Target, a TlpA disulfide reductase family protein from Bacillaceae: MEQTPSFCLKKYRTDESICLTDYKEKPVLIHLWVAWCPDCIREIPLIEQFHRSISSDDFVILTVNVTGREGTTEQRDKFIKNLSLSVPVLIDEGTTVYDQFGCQSVPTTILLDRKHNIIETYTDRNRFQDILSGISKQLAIRKA

Starting design, a 90-residue minibinder: HDSESSPSIRFLLFLLREMLDEFQEEEKDSSEGNEEQLEIIELLQQLIDAIENGEDEEAVEELFEKLLERIKDFGNFFLLAYIFRRFMRQ

Computed backbone of the complex, before any changes:
Amino acid sequence: MEQTPSFCLKKYRTDESICLTDYKEKPVLIHLWVAWCPDCIREIPLIEQFHRSISSDDFVILTVNVTGREGTTEQRDKFIKNLSLSVPVLIDEGTTVYDQFGCQSVPTTILLDRKHNIIETYTDRNRFQDILSGISKQLAIRKA
Amino acid sequence: HDSESSPSIRFLLFLLREMLDEFQEEEKDSSEGNEEQLEIIELLQQLIDAIENGEDEEAVEELFEKLLERIKDFGNFFLLAYIFRRFMRQ
Repeated sequence: MEQTPSFCLKKYRTDESICLTDYKEKPVLIHLWVAWCPDCIREIPLIEQFHRSISSDDFVILTVNVTGREGTTEQRDKFIKNLSLSVPVLIDEGTTVYDQFGCQSVPTTILLDRKHNIIETYTDRNRFQDILSGISKQLAIRKA
Repeated sequence: HDSESSPSIRFLLFLLREMLDEFQEEEKDSSEGNEEQLEIIELLQQLIDAIENGEDEEAVEELFEKLLERIKDFGNFFLLAYIFRRFMRQ
């Protein structure tokens, strides 16, 4: 019934592409963001902390910079440079992946289960705690 | 100094503080005395203090196990247990 979009995007300032299908059988969190958005700026460091605290074998975290909704590339580039992120930063092709997942705002965070079905979509109407609860449930399924 | 903790320690404290805030808000909204919620609040405060003060691992682990027993049905239980396990493994 619901078909989950698939994608391959290049990592920021590399020749490497990451495809969603590279992470089969792992739950995935996809965070779509732009550098001018205050909520995005607040959430990215929290996502980075979570990424550093969990094994990528157990849970995959990807961020997608929605290039087609960015203000300036200078602002984005400065933000990424200043944070020294270890979480993957993927560059959307305009708004291609953003549109495929039906996003209507930034930030949008999408939680996929191990089969990559969309479990939940979080927006600025949600708190970060809501995202954490969704993550916790996916970790519970792995252990169950 | 010793305030530079590993990412796992920093995220664990973040989770504990968020949980503490949530239980404190729920306790304030309840018209009934909720002894179990108050006990969870106290355990959370003790655990946060123990981690921040660098108390020995055995004391921290005992507090955490007591907390986990009381929050089995709380939505963040599995994430908290996962992060704590990684913290305790060094």

The site spans two helices of the target and their adjoining loops. One side presents Leu46, Gln49, Phe50, Arg52 and Ser53, followed by a loop bearing Ile54, Ser55 and Asp58; the other runs from Arg127 to Ala140. The starting binder meets this surface with helix 1 (Pro7, Phe11, Phe14, Glu18), the loop residue Gly75 and helix 4 (Asn76, Phe78, Leu79, Tyr82, Ile83, Arg86).

All structures and outcomes described here are computed, and none has been tested experimentally. Each trial mutates the template, meaning the best design so far, and is judged against it.

## Trial 1: S8I and E18M

The pair S8I and E18M is computed to be favorable and becomes the template. Binder Ser8 only grazes target Ser53, whereas Ile8 packs against it. Binder Met18 gives up the glutamate's hydrogen bond to target Gln129 and instead lies against Gln129 and Leu132. Both mutations extend the nonpolar face of helix 1, and either could account for the gain.

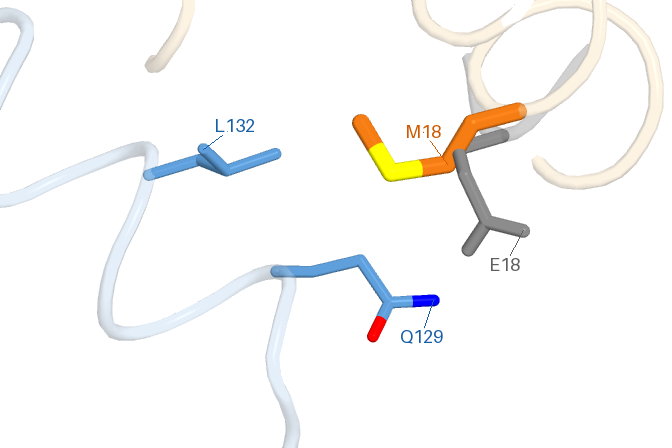
E18M beside target Gln129 and Leu132, with the old side chain in gray, the new one in orange and target residues in blue. The close-ups each come from a single predicted structure, whose polar contacts are dashed; the text counts only contacts that most of the models share.

## Trial 2: F14E and G75L

With F14E and G75L, predicted binding is much weaker. In the template, Phe14 rests on target Leu46 and Phe128, and the Gly75 backbone hydrogen-bonds to target Ser136. The variant cannot be placed reliably on the target. A carboxylate facing two hydrophobic side chains is a plausible cause, although the leucine may contribute.

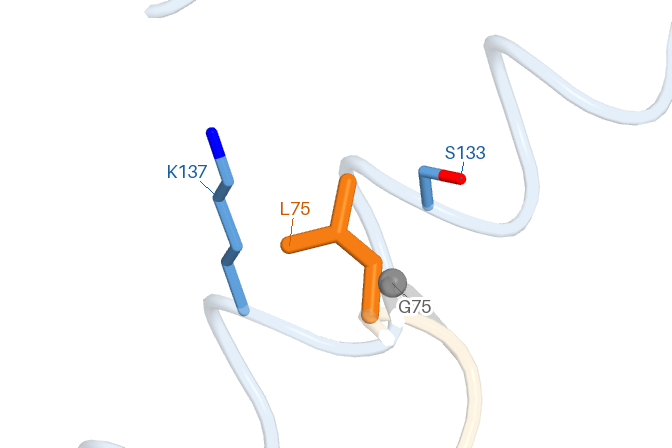
G75L with target Ser133 and Lys137.

## Trial 3: R10N and G75Q

R10N with G75Q is computed to be about neutral, and the template stays. The binder's backbone hydrogen bonds, from position 10 to target Gln49 and from position 75 to target Ser136, both persist, as suits bonds that need no particular side chain. Binder Gln75 adds contact with target Ser133, without evident benefit.

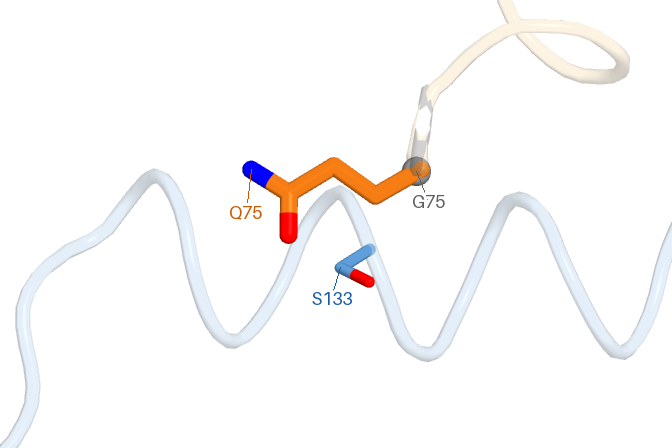
G75Q beside target Ser133.

## Trial 4: F11N and F14V

The combination of F11N and F14V is strongly disfavored by the calculation. Binder Phe11 covers target Gln49, Phe50 and Ser53, but Asn11 merely brushes Gln49 and Ser53. Binder Val14 reaches neither Leu46 nor Phe128 of the target, and several contacts elsewhere also lapse. The smaller side chains probably leave the hydrophobic patch between the target helices poorly covered.

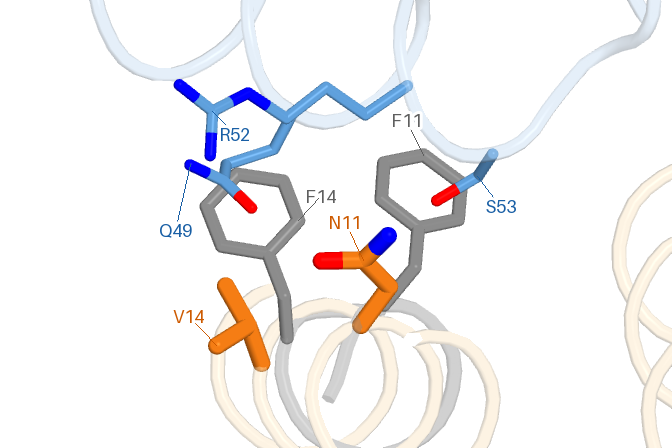
F11N and F14V with target Gln49, Arg52 and Ser53, the old binder laid onto the new pose.

## Trial 5: F11L and L79V

F11L with L79V is expected to reduce affinity greatly. Leu79 of the template sits against target Leu132, Ser136 and Leu139, while Phe11 engages the other helix. No dependable pose emerges for the variant. Since both replacements are hydrophobic, the result suggests that size and shape also matter at one or both positions.

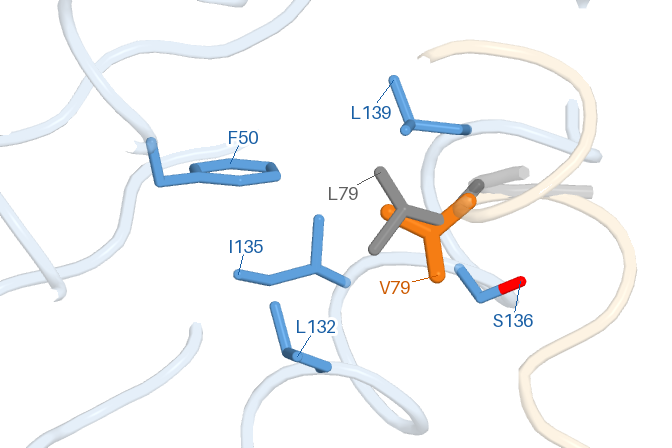
L79V among target Phe50, Leu132, Ile135, Ser136 and Leu139.

## Trial 6: L15M and M18I

The variant carrying L15M and M18I is expected to be a weaker binder. Binder position 15 makes only glancing contact with target Leu132 in either form. Binder Ile18 keeps the methionine's contact with target Gln129 but loses Leu132, perhaps because a branched, shorter chain cannot span both. A new contact between binder Leu79 and target Ile135 does not compensate.

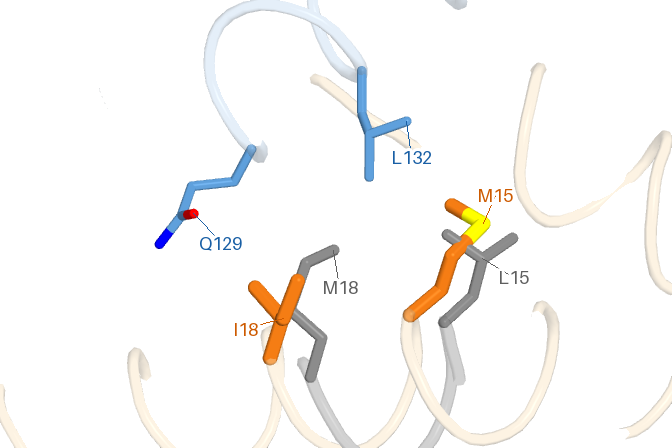
M18I and L15M with target Gln129 and Leu132.

## Trial 7: F77S and F78A

Predicted binding is stronger with F77S and F78A, and both enter the template. Binder position 77 remains marginal to target Ser136, while Ala78 preserves the backbone hydrogen bond to Ser136 and the packing against target Ala140. Binder Leu79 now also reaches target Phe50. The two rings appear dispensable, and removing them may let helix 4 settle more closely into the site.

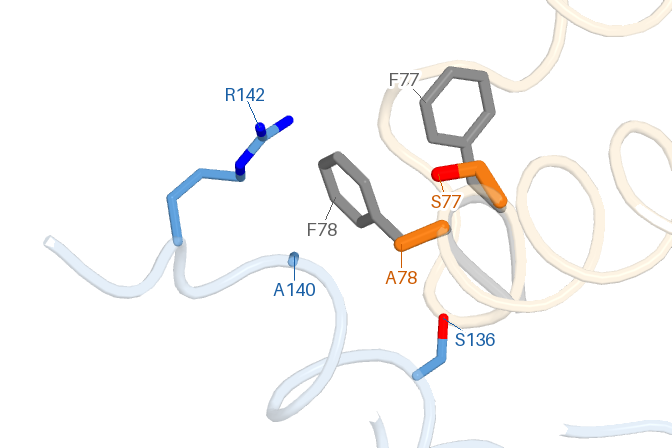
F78A and F77S with target Ser136, Ala140 and Arg142.

## Trial 8: S77V and R86K

S77V with R86K is computed to be unfavorable. Binder position 77 still hardly meets the target. Binder Lys86 retains the arginine's hydrogen bond to the target Ser53 backbone, but lies against Ser53 instead of Ile54 and Ser55, and binder Tyr82 loses target Leu139. Arginine's broad guanidinium group may fit this loop better, though valine's modest helix propensity could also count.

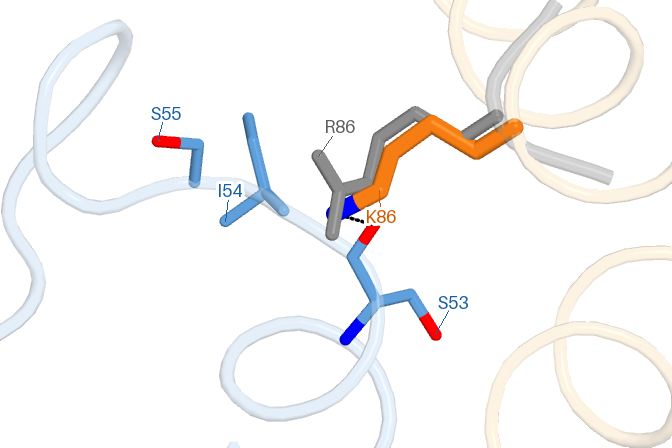
R86K beside target Ser53, Ile54 and Ser55.

## Trial 9: A78V and R86A

The calculation disfavors A78V with R86A. Binder Val78 adds contact with target Leu139, and binder Asn76 with target Leu132. Binder Ala86, however, loses the hydrogen bond to target Ser53 and the packing along Ile54 and Ser55. Releasing this edge of the site probably costs more than the added contacts return.

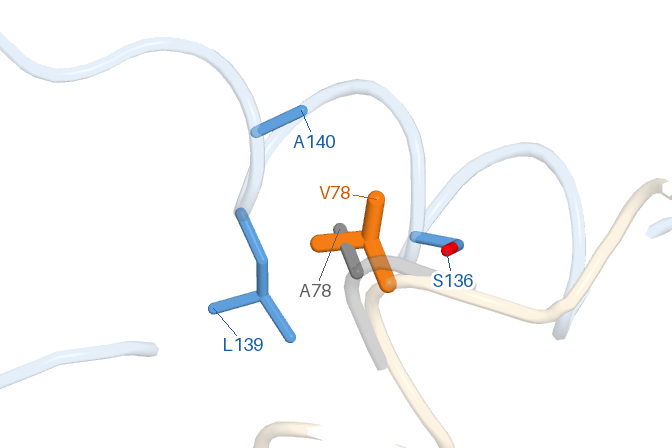
A78V with target Ser136, Leu139 and Ala140.

## Trial 10: P7E and L79F

P7E with L79F is expected to give a far weaker binder. In the template, Pro7 leans on target Arg52, and Leu79 fits among target Phe50, Leu132, Ser136 and Leu139. The variant's pose is too uncertain for its contacts to be read. Phenylalanine may be too bulky for this pocket, but the loss of proline cannot be excluded as a cause.

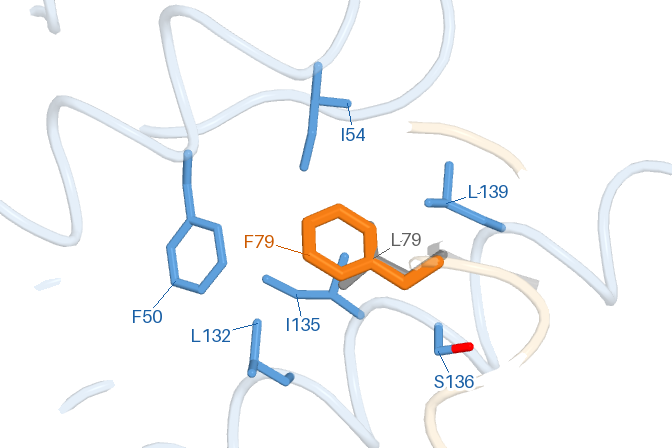
L79F among target Phe50, Ile54, Leu132, Ile135, Ser136 and Leu139.

## Trial 11: F14Y and L79A

Together, F14Y and L79A are computed to be highly unfavorable. Binder Tyr14 keeps target Leu46 but loses Phe128, and binder Ala79 keeps target Leu132 and Ser136 but loses Phe50 and Leu139. Nearby contacts rearrange, and the backbone bond from binder Ala78 to target Ser136 disappears. An underfilled pocket and a hydroxyl in nonpolar surroundings are both plausible penalties.

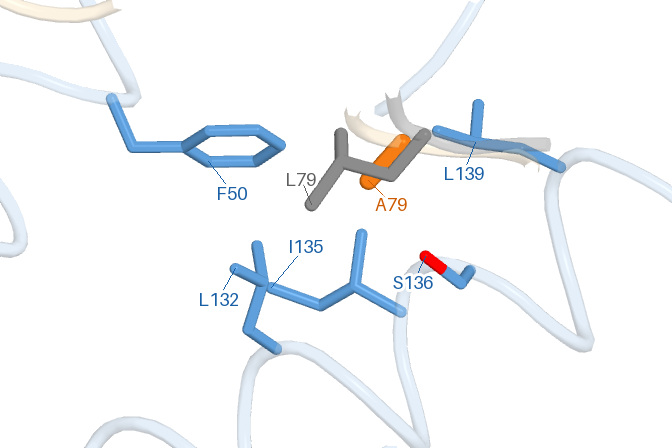
L79A with target Phe50, Leu132, Ile135, Ser136 and Leu139.

## Trial 12: A78F and Y82V

With A78F and Y82V, predicted binding is far weaker, and no trustworthy pose is found. Tyr82 of the template packs against target Ile54, Asp58 and Leu139 and hydrogen-bonds to Asp58 and the Ser55 backbone. Valine has neither the reach nor the hydroxyl for this role. Because earlier templates accommodate Phe78, Y82V is the likelier cause, although it is not tested alone.

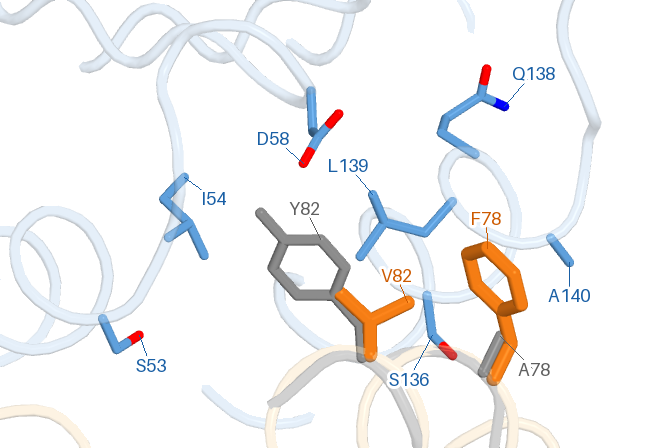
Y82V and A78F laid onto the earlier design's pose, near target residues including Ile54, Asp58, Leu139 and Ala140.

## Trial 13: I9K and G75P

I9K and G75P together are expected to enhance affinity and are carried forward. Binder position 9 has no persistent target contact before or after. Binder Pro75 keeps the backbone bond to target Ser136, and neighboring Asn76 gains a hydrogen bond to target Ser133. Proline may stiffen the loop leading into helix 4, while lysine may suit a position away from the interface; their effects cannot be separated.

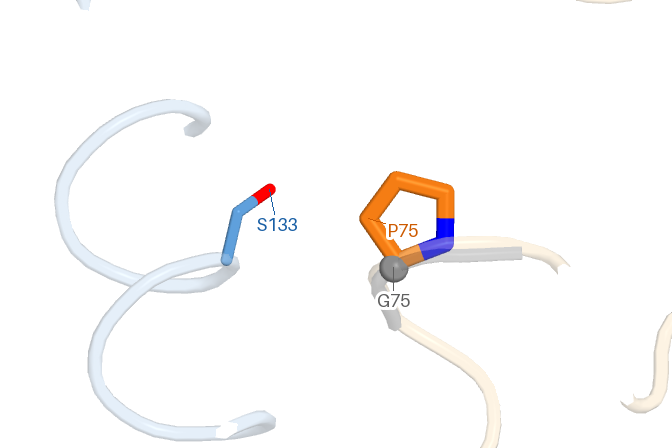
G75P beside target Ser133.

## Trial 14: F14R and R86K

The pair F14R and R86K is disfavored by the calculation. Binder Arg14 still meets target Leu46 and forms a hydrogen bond to Gln49, but leaves Phe128. Binder Lys86 retains only the bond to the target Ser53 backbone, and binder Pro7 and Tyr82 lose target Arg52 and Leu139, respectively. The added polar contact seems a poor exchange for the lost packing.

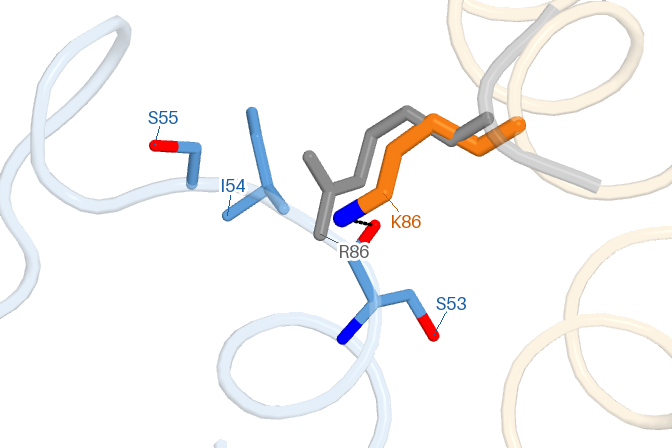
R86K with target Ser53, Ile54 and Ser55.

## Trial 15: F11Y and Y82Q

F11Y with Y82Q is expected to reduce affinity. The binder adopts a different pose, in which Tyr11 keeps target Phe50, leaves Gln49 and Ser53 for Ile135, Ser136 and Leu139, and hydrogen-bonds to the Leu132 backbone. Binder Gln82 holds none of the tyrosine's contacts. The shift could reflect the lost anchor on the target loop, the new hydroxyl's need for a partner, or both.

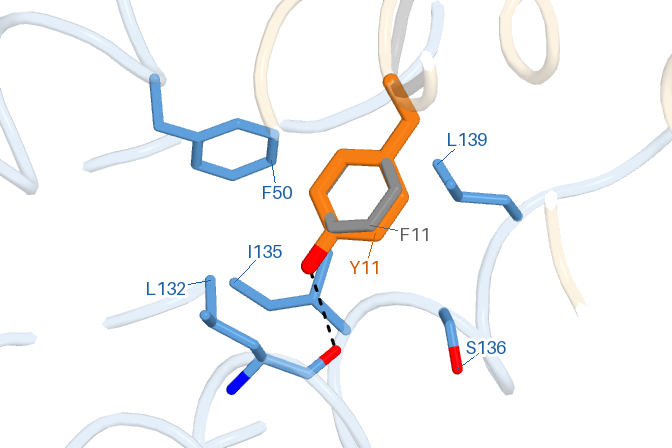
F11Y with target Phe50, Leu132, Ile135, Ser136 and Leu139, the old binder laid onto the new pose.

## Trial 16: F11M and D21E

Predicted binding is essentially unchanged by F11M and D21E, and neither is adopted. Binder Met11 covers target Gln49, Phe50 and Ser53 as phenylalanine does, though it misses Leu132, and binder position 21 stays off the interface. Some other contacts lapse, including that of binder Phe14 with target Leu46. A long, flexible methionine can apparently stand in for much of the ring.

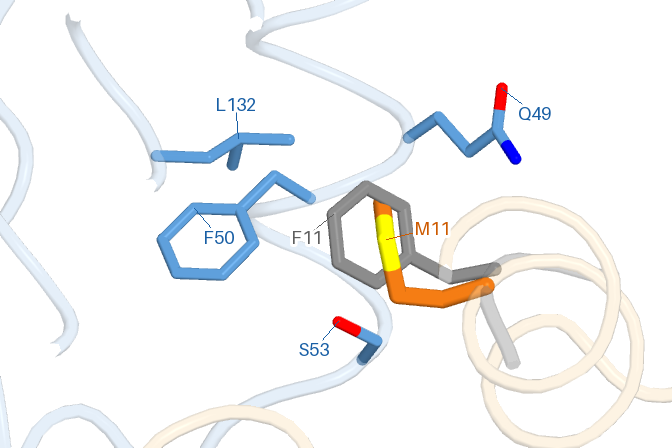
F11M with target Gln49, Phe50, Ser53 and Leu132.

## Trial 17: N76L and I83L

The calculation favors N76L with I83L, and this variant becomes the template. Binder Leu76 trades the asparagine's hydrogen bonds to target Ser133 for packing against Leu132 and Ser133. Binder Leu83 rests on target Ser53 as the isoleucine does, and binder Phe11 gains target Phe128. Fuller burial of the nonpolar patch may explain the gain, as may leucine's greater helix propensity at both positions.

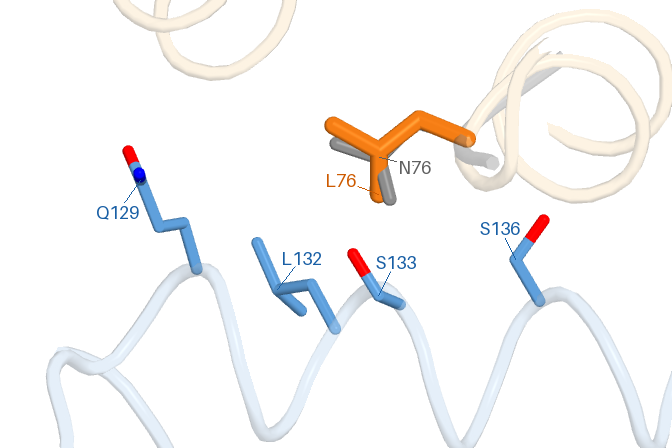
N76L with target Gln129, Leu132, Ser133 and Ser136.

## Trial 18: R10Q and R89A

R10Q with R89A is computed to make little difference, so the template is retained. Neither binder position holds a lasting contact with the target before or after mutation, which is consistent with the neutral result.

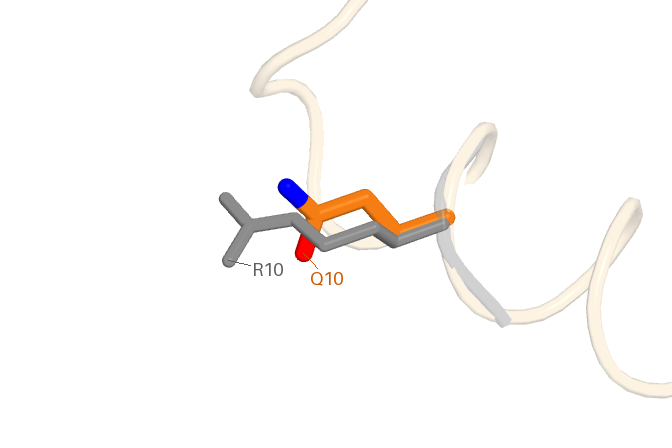
R10Q, with no target residue near enough to be drawn.

## The resulting design

The best design overall is that of trial 17: HDSESSPIKRFLLFLLRMMLDEFQEEEKDSSEGNEEQLEIIELLQQLIDAIENGEDEEAVEELFEKLLERIKDFPLSALLAYLFRRFMRQ

It carries S8I, I9K, E18M, G75P, N76L, F77S, F78A and I83L, and is expected to be a much stronger binder than the starting design. Its interface is predicted with confidence and includes a salt bridge between binder Glu22 and target Arg127.

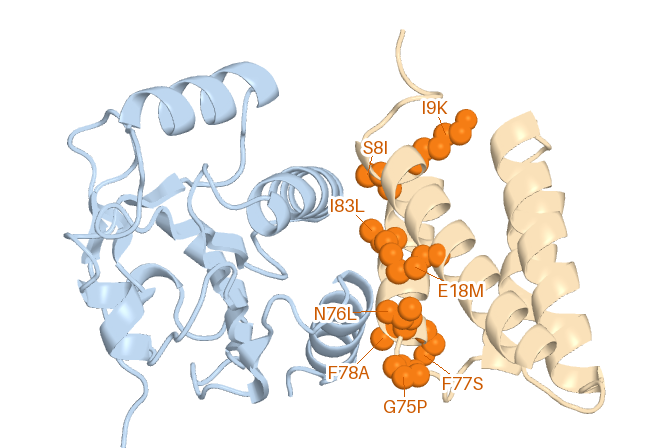
The whole final complex, with the target in pale blue, the binder in pale orange and side chains that differ from the start as orange spheres.

Because mutations come in pairs, preferences at single positions remain inferences. The predictions favor a hydrophobic center built from binder Phe11, Phe14 and Leu79, covering target Leu46, Phe50, Phe128, Leu132 and Leu139. Position 11 accepts methionine as well as phenylalanine, whereas every variant that replaces Phe14 or Leu79 fares worse. Along the target stretch from Ser53 to Asp58, the predictions favor binder Tyr82 and Arg86, long side chains that combine packing with hydrogen bonds.

Around these anchors, the favored binder has nonpolar side chains at positions 8, 18, 76 and 83, with Met18 and Leu76 reaching target Leu132. It also has proline at 75 and small residues at 77 and 78, in a segment whose backbone hydrogen-bonds to target Ser136. The calculations argue against polar or shortened side chains in the hydrophobic center, against either enlarging or shrinking Leu79, and against giving up the hold of Tyr82 and Arg86 on the target loop.